A helical minibinder against an HNH nuclease domain-containing protein

A protein surface that mixes nonpolar patches with charges of both signs poses a chemical problem: a partner must cover the patches without stranding the charges away from water. The site studied here, on an HNH nuclease domain-containing protein from Lentisphaerota, was of this kind, and its partner was an 81-residue minibinder. All structures and effects described are a model's predictions, plausible but unverified by experiment.

Target sequence: MTDNDDDMALADDGYFVPADEDHVRREKDKARELRRSQWWKNELGHGKCHYCGQRVPPKELTMDHIVPISRGGMSRKGNVVPCCKNCNTKKKYLLPVEWQDYLDHLGGKGSLREGDQA

Starting binder: SVEKYKEKVEKAVKYIRRHKELAKKYAKLGGEESEALYLESVYIVLALEHDLKYFKKILKKKGYEVEIDENGNVTLRKVPQ

Modelled complex:
């Protein structure tokens, strides 16, 4: 379910504090503008999920914020990537450690994250 | 089970250490791409530290304290409850 009540760590790290409403509004607006950009259309045109590397039709890719807007993420290059439905769902519902473990088991096959150096 | 959560702690510690090292690397490189990778690494560390607190809490309810040494090795110590 949710475990965020146990670790309201405002005093500990501050980073886990939800972004304020003005930030969320601004970054959602910026995301809409970015979706219309030629850069984003080119990113979709590669037809590849950023996380798993699976080739999928561009229409089946979504914009995923690596750091979510609700957690202070910004809508800019480097924080938005094309994402397939499967990875979008797993990232949303897995615990962070389970998400990292999933990515590690993909092991640099199509991921550009940490395993792409062979 | 207790072993299941010990394994989750071990993985969280492993990934925290990995992403802290990546954050240090990216902080030194500079540039827009490296800044984005830095922020991602920091976010991942913070999210994993949240997981770690959660797993420690569960293990404590099961009668175990979690000990993590400076090299990232995880041991459990059974305590009276």
């Amino acid at each position: 379910m949710t475990d965020n009540d146990d670790d309201m760590a405002l005093a500990d790290d501050g980073y886990f504090v939800p972004a304020d409403e003005d930030h969320v509004r601004r970054e959602k607006d910026k995301a809409r503008e970015l979706r219309r950009s030629q850069w984003w259309k080119n990113e979709l045109g590669h037809g590849k999920c950023h996380y798993c590397g699976q080739r999928v039709p561009p229409k089946e890719l979504t914009m995923d914020h690596i750091v979510p807007i609700s957690r202070g993420g910004m809508s800019r290059k480097g924080n938005v990537v094309p994402c397939c439905k499967n990875c979008n769902t797993k990232k949303k519902y897995l615990l962070p450690v389970e998400w990292q473990d999933y990515l590690d088991h993909l092991g640099g096959k199509g991921s550009l994250r940490e395993g792409d150096q062979a | 089970s207790v072993e299941k959560y010990k394994e989750k702690v071990e993985k969280a510690v492993k990934y925290i250490r990995r992403h802290k090292e990546l954050a240090k690397k990216y902080a030194k490189l500079g540039g827009e791409e490296s800044e984005a990778l830095y922020l991602e690494s920091v976010y991942i560390v913070l999210a994993l530290e949240h997981d770690l607190k959660y797993f420690k809490k569960i293990l404590k309810k099961k009668g175990y304290e979690v000990e993590i040494d400076e090299n990232g090795n995880v041991t459990l110590r059974k305590v009276p409850q």

At the start, the binder's first helix faced an acidic stretch, where its Lys8, Lys11, Lys14 and Arg18 formed salt bridges among target Glu98, Asp101, Asp104 and Glu114. Binder Tyr15 lay along the target helix from Val97 to Asp104. From the second helix, Ala47, Leu48, Asp51 and Phe55 covered a nonpolar patch formed by target Leu95, Pro96 and Val97, while binder Tyr43 rested on a target loop.

The first variant combined Ala12Glu, Tyr43Leu and Lys53Glu, and the predicted effect on binding was strongly negative. Binder Tyr43 had covered target Val67, Pro68 and Arg71, whereas leucine reached only Arg71. The new Glu12 pressed a charged side chain against target Val97, which alanine had only grazed, and position 53 stayed out of contact. The binder shifted, losing its salt bridge to target Glu98 and its hydrogen bond to the Val97 backbone. Either the missing ring or the added charge could have been responsible.

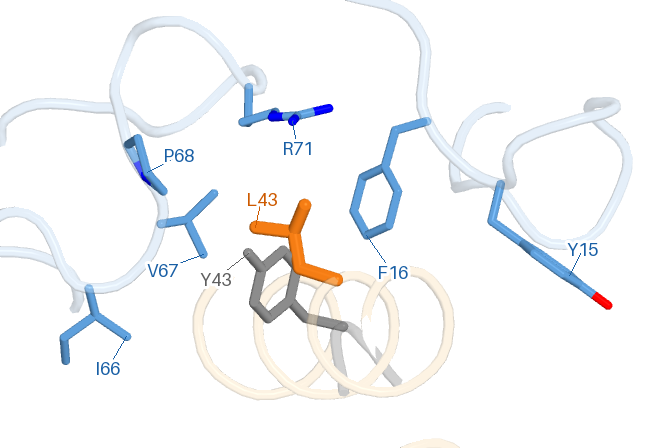
Tyr43Leu, with the old side chain in gray, the new in orange, and target residues including Val67, Pro68 and Arg71 in blue. Only one of the repeated predictions is pictured each time, with dashes for its possible hydrogen bonds; the text follows the consensus of the predictions, so the two can differ.

Tyr54Gly appeared inconsequential for predicted binding. The tyrosine had no lasting contact with the target, and glycine only brushed target Leu10, in a shifted pose that brought binder His50 against target Tyr15. The ring evidently contributed little to the interface.

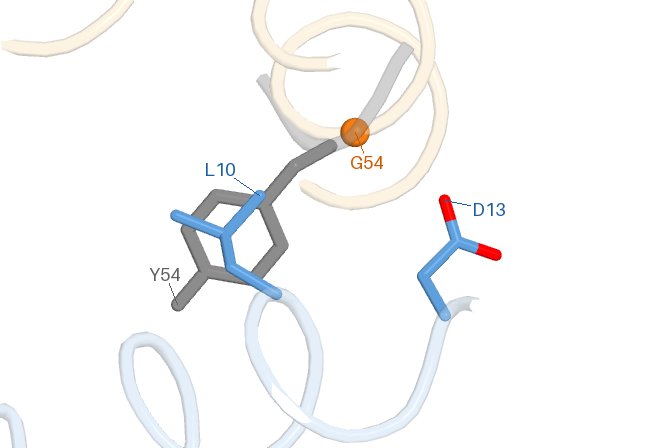
Tyr54Gly near target Leu10 and Asp13, with the earlier binder laid onto the new pose.

Against the best design so far, still the starting one, the Glu40Leu variant tied on predicted affinity. Leucine gave up the salt bridge to target Arg113, kept contact with Ile66 and reached Ala118. Nonpolar packing may have compensated for the ion pair, or the pair may have been worth little.

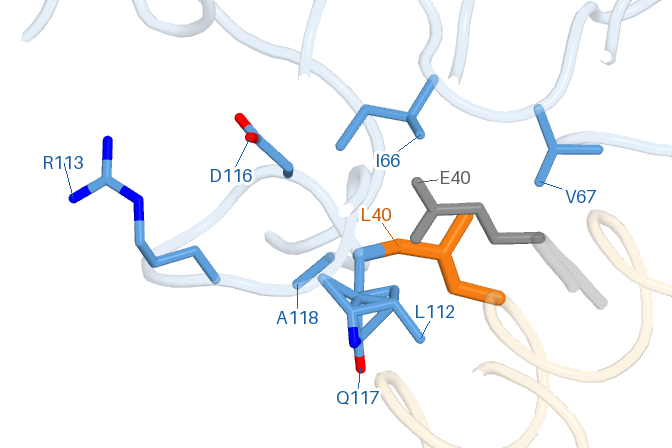
Glu40Leu among target residues including Ile66, Arg113 and Ala118.

Under Lys8Glu, Arg18Lys and Phe55Lys, computed affinity fell steeply, and the binder could no longer be placed reliably. The old contacts suggested possible causes: Lys8Glu put an acid where the binder had paired with target Glu98, and Phe55Lys put a charge where a ring had covered target Leu95 and Val97. Arg18Lys at least preserved the charge that had faced target Asp104 and Glu114.

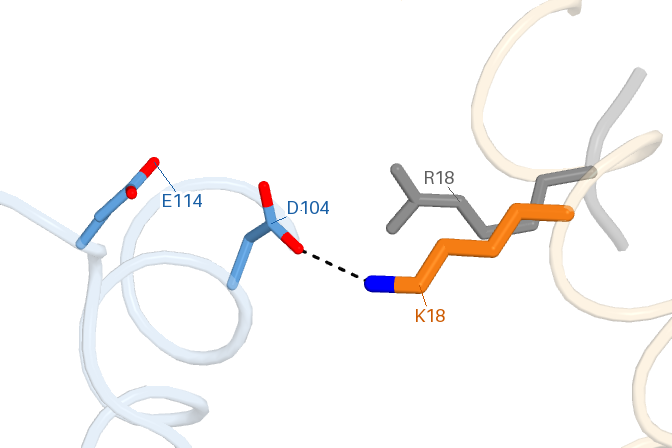
Arg18Lys with target Asp104 and Glu114.

The variant carrying Arg18Lys, Leu48Ile and Asp51His was predicted to be a large regression. Lys18 kept the bridge to target Asp104 but lost Glu114, and Ile48 stayed on target Pro96 and Val97 but lost Gln100. His51 lay against target Leu95 and Pro96 without the aspartate's hydrogen bond to the Val97 backbone. A short carboxylate suits the exposed backbone amides at the start of a helix, so that loss was plausibly costly, although its share could not be separated.

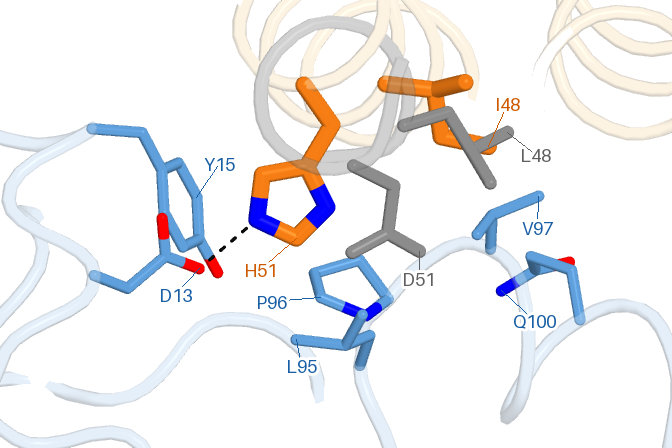
Asp51His and Leu48Ile beside target Leu95, Pro96, Val97 and Gln100.

The modelled effect of Leu48Trp alone was strongly negative. Leucine had fitted against target Pro96, Val97 and Gln100, and with tryptophan no dependable binding arrangement emerged. The indole was probably too bulky for the space, however well its hydrophobicity matched the patch.

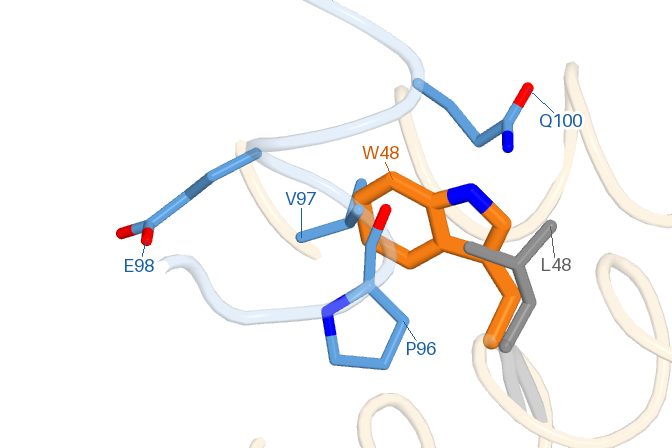
Leu48Trp laid onto the earlier design's pose, beside target Pro96, Val97, Glu98 and Gln100.

Together, Tyr15Lys, Leu48Trp and Asp51Met appeared highly detrimental to predicted binding, and the pose was again uncertain. The binder gave up the tyrosine that had hydrogen-bonded to target Asp101 and Asp104, as well as the carboxylate that had held the Val97 backbone. Since Leu48Trp was damaging by itself, the result said little about the other substitutions.

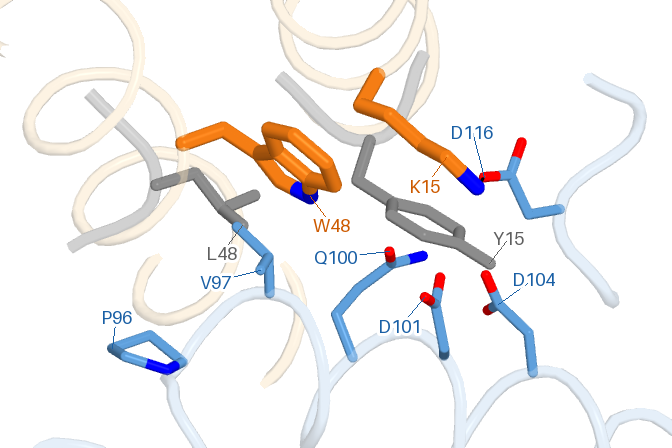
Tyr15Lys and Leu48Trp with target residues including Pro96, Val97, Gln100, Asp101 and Asp104.

The Lys8Leu variant tied with the best design so far on computed affinity. The salt bridge to target Glu98 disappeared, and leucine made only glancing contact with Val97. The bridge thus seemed dispensable, as surface ion pairs often are when water can solvate both partners.

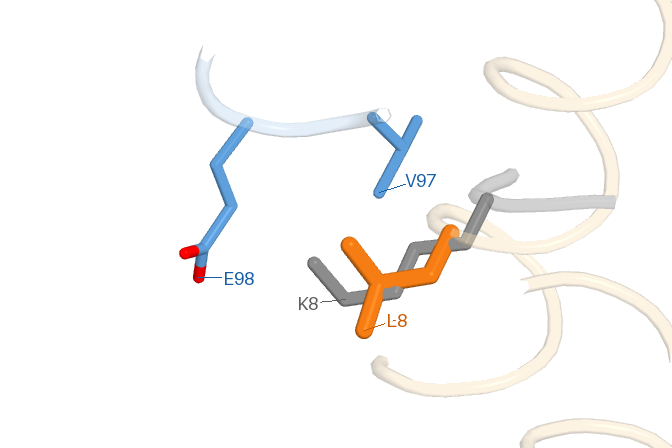
Lys8Leu beside target Val97 and Glu98.

Under Ala12Arg, Tyr43Leu and Asp51Asn, predicted affinity dropped sharply, leaving no trustworthy pose to inspect. A long cation replaced an alanine close to target Val97, the ring on target Val67, Pro68 and Arg71 was removed, and the partner of the Val97 backbone lost its charge. Any of these might have contributed.

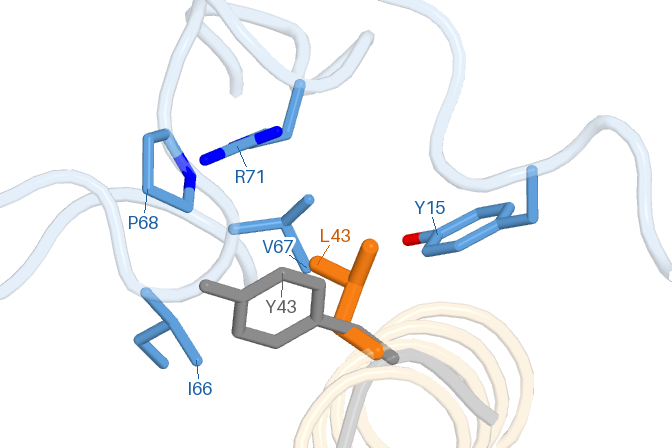
Tyr43Leu laid onto the earlier design's pose, near target Val67, Pro68 and Arg71.

Arg18Lys, His50Ala and Asp51Gln amounted to a large regression in modelled binding. Lys18 again failed to reach target Glu114, and Ala50 lost the histidine's contact with target Phe16. Gln51, however, retained the hydrogen bond to the Val97 backbone and covered target Leu95 through Val97 in a shifted pose. Keeping that bond was therefore not enough in this combination.

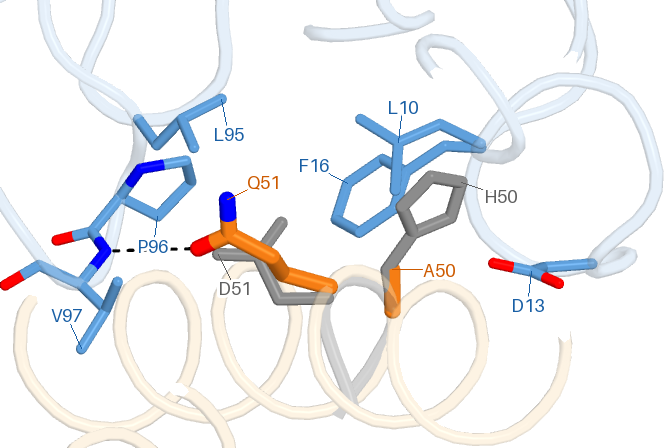
Asp51Gln and His50Ala near target Phe16, Leu95, Pro96 and Val97, with the earlier binder laid onto the new pose.

The predicted effect of Leu46Asp on binding was positive. Leucine had rested against target Asp13 and Tyr15, whereas aspartate only skimmed target Gly14 and Tyr15 as the binder shifted. These sparser contacts did not explain the gain, though the altered seating may have helped. The substitution was carried forward in the new best design so far.

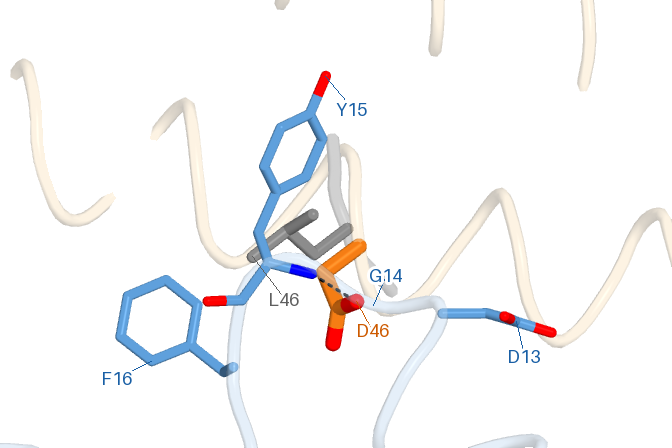
Leu46Asp beside target Asp13, Gly14, Tyr15 and Phe16.

Added to that design, Leu39Met, Val42Ala and Leu48Phe appeared detrimental to computed binding. Phenylalanine met the same target residues as leucine, Pro96, Val97 and Gln100, while neither Met39 nor Ala42 engaged the target steadily. The binder moved, gaining contacts with target Leu112 and Arg113 but losing those of its Lys14 with Asp104, its Tyr43 with Pro68 and its Ile44 with Gln100. The larger ring may have displaced the helix, in keeping with the tryptophan result.

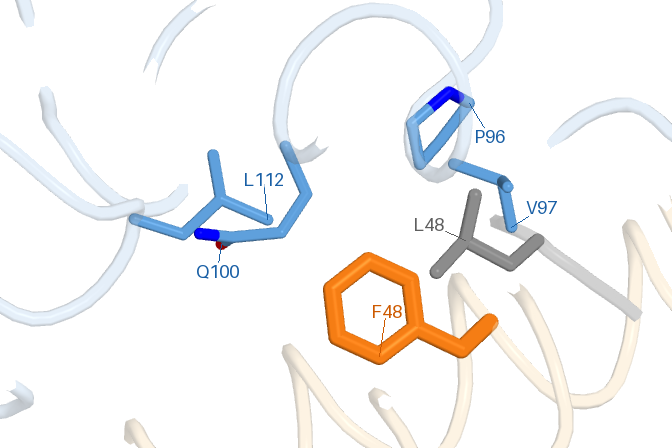
Leu48Phe with target Pro96, Val97, Gln100 and Leu112.

Against the best design so far, the Glu32Asp variant tied on predicted affinity and was not retained. Neither acid made lasting contact with the target, so shortening the side chain while preserving its charge presumably disturbed little.

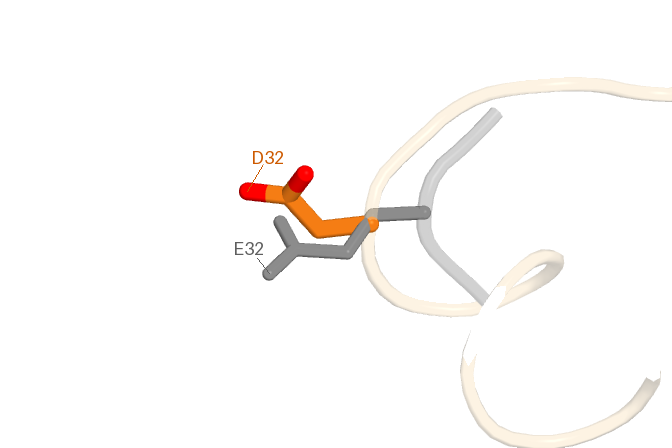
Glu32Asp, with no target residue near enough to be drawn.

Under Glu32Asp, Ile44Ala and Ala47Gln, modelled affinity moved upward, and all three were carried forward. Ala44 largely withdrew from target Gln100, Gln47 kept alanine's contact with target Pro96, and Asp32 grazed target Lys77 and Gly78. In the adjusted pose, binder Glu35 engaged target Arg76 and Gly78 and binder Leu39 met Val67, while binder Lys14 and Tyr43 released Asp104 and Arg71, respectively. Because Glu32Asp alone had been neutral, the redistribution of bulk between positions 44 and 47 was the likelier cause, though neither was tested separately.

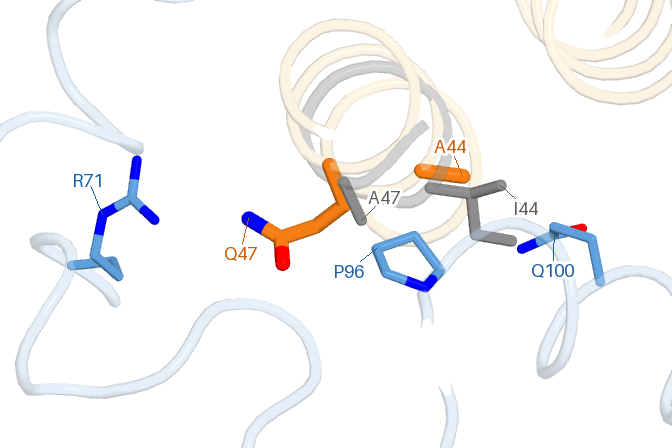
Ala47Gln and Ile44Ala near target Arg71, Pro96 and Gln100, with the earlier binder laid onto the new pose.

Ser41Ala was a predicted regression from this new best design. Neither serine nor alanine held any steady contact with the target, so the interface offered no explanation. The hydroxyl may have had a role within the binder itself.

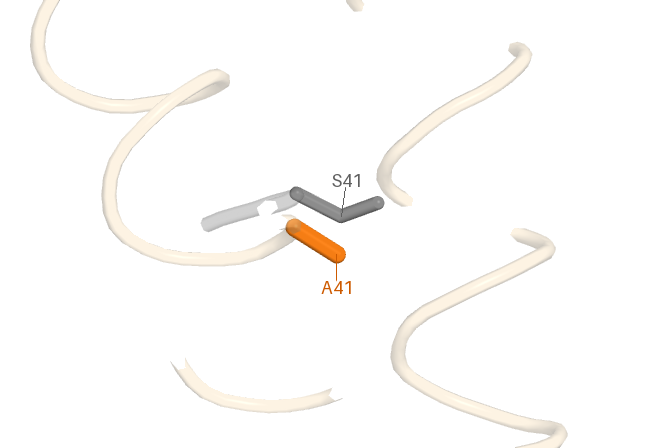
Ser41Ala, with no target residue within drawing distance.

The computed effect of Tyr54Arg on binding was neutral. Arginine brushed target Leu95, where tyrosine had no regular partner. Elsewhere, binder Lys53 gained a salt bridge to target Asp13 as binder Glu40 lost its bridge to Arg113. Together with the glycine result, this suggested a tolerant position.

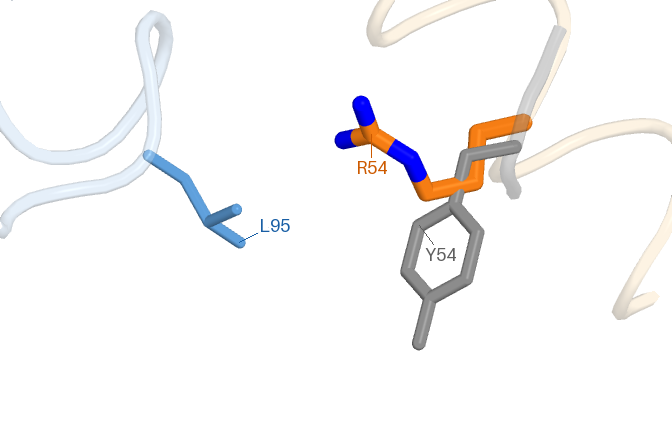
Tyr54Arg beside target Leu95.

Asp46Gln, Gln47Phe and Glu49Ala appeared strongly detrimental to predicted binding. Asp46 had by now settled against target Phe16, a contact that glutamine lost. Phe47 stayed on target Pro96 and also reached Arg71, while position 49 remained out of contact. The binder shifted, separating its Leu39, Glu40 and Val42 from target Val67, Arg113 and Phe16, respectively. The ring may have wedged the helix away, although the removal of negative charge could also have mattered.

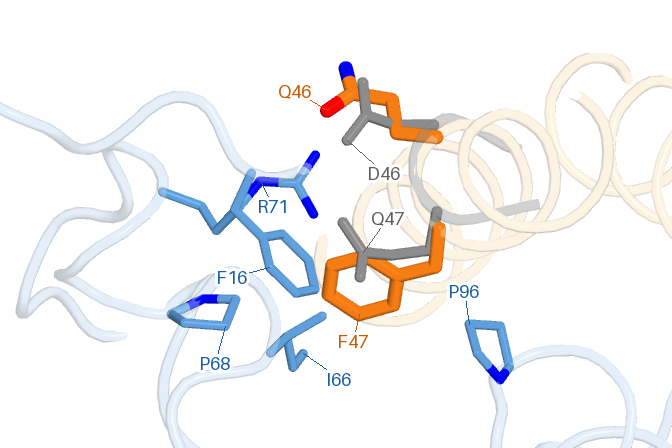
Gln47Phe and Asp46Gln near target Phe16, Arg71 and Pro96, with the earlier binder laid onto the new pose.

The best design overall carried Glu32Asp, Ile44Ala, Leu46Asp and Ala47Gln. It was predicted to bind far better than the starting design, through a confidently modelled interface.

Final binder: SVEKYKEKVEKAVKYIRRHKELAKKYAKLGGDESEALYLESVYAVDQLEHDLKYFKKILKKKGYEVEIDENGNVTLRKVPQ

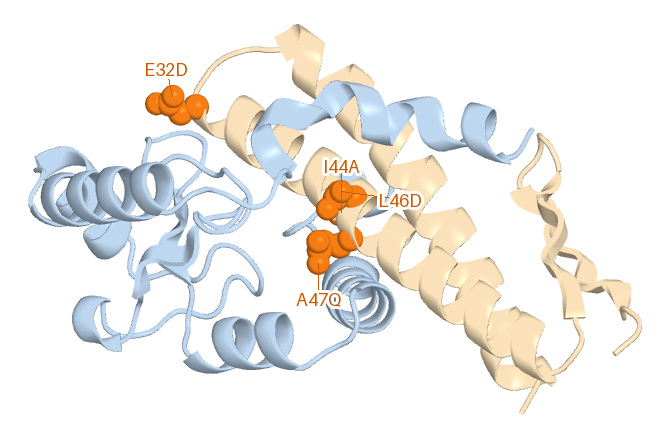
The whole final complex, with the target in pale blue, the binder in pale orange and the side chains that differ from the start as orange spheres.

The predictions favored a binder fitted closely to target Leu95, Pro96 and Val97, with a medium-sized aliphatic residue, leucine, at position 48, an aspartate at 51 bonded to the backbone, and a nonpolar ring at 55. On one side, binder Tyr15, Lys11 and His19 supplied packing and polar partners around target Gln100 and Asp101. On the other, the aromatic Tyr43 covered target Phe16, Val67 and Pro68, and the acidic Glu35 paired with target Arg76. The case for binder positions 15, 43, 51 and 55 rested on contacts and combined substitutions, and that for 11, 19 and 35 on contacts alone.

Along the second helix, the predictions preferred aspartate to leucine at 46, serine to alanine at 41, and a small residue at 44 together with glutamine at 47. Position 54 and the salt bridges from 8 and 40 were individually negotiable. The clearest thing to avoid was added bulk at 48. Less certainly, the predictions also disfavored replacing Asp51 or Tyr43, placing long charged side chains at 12 or 55 beside target Val97, and putting a large ring at 47.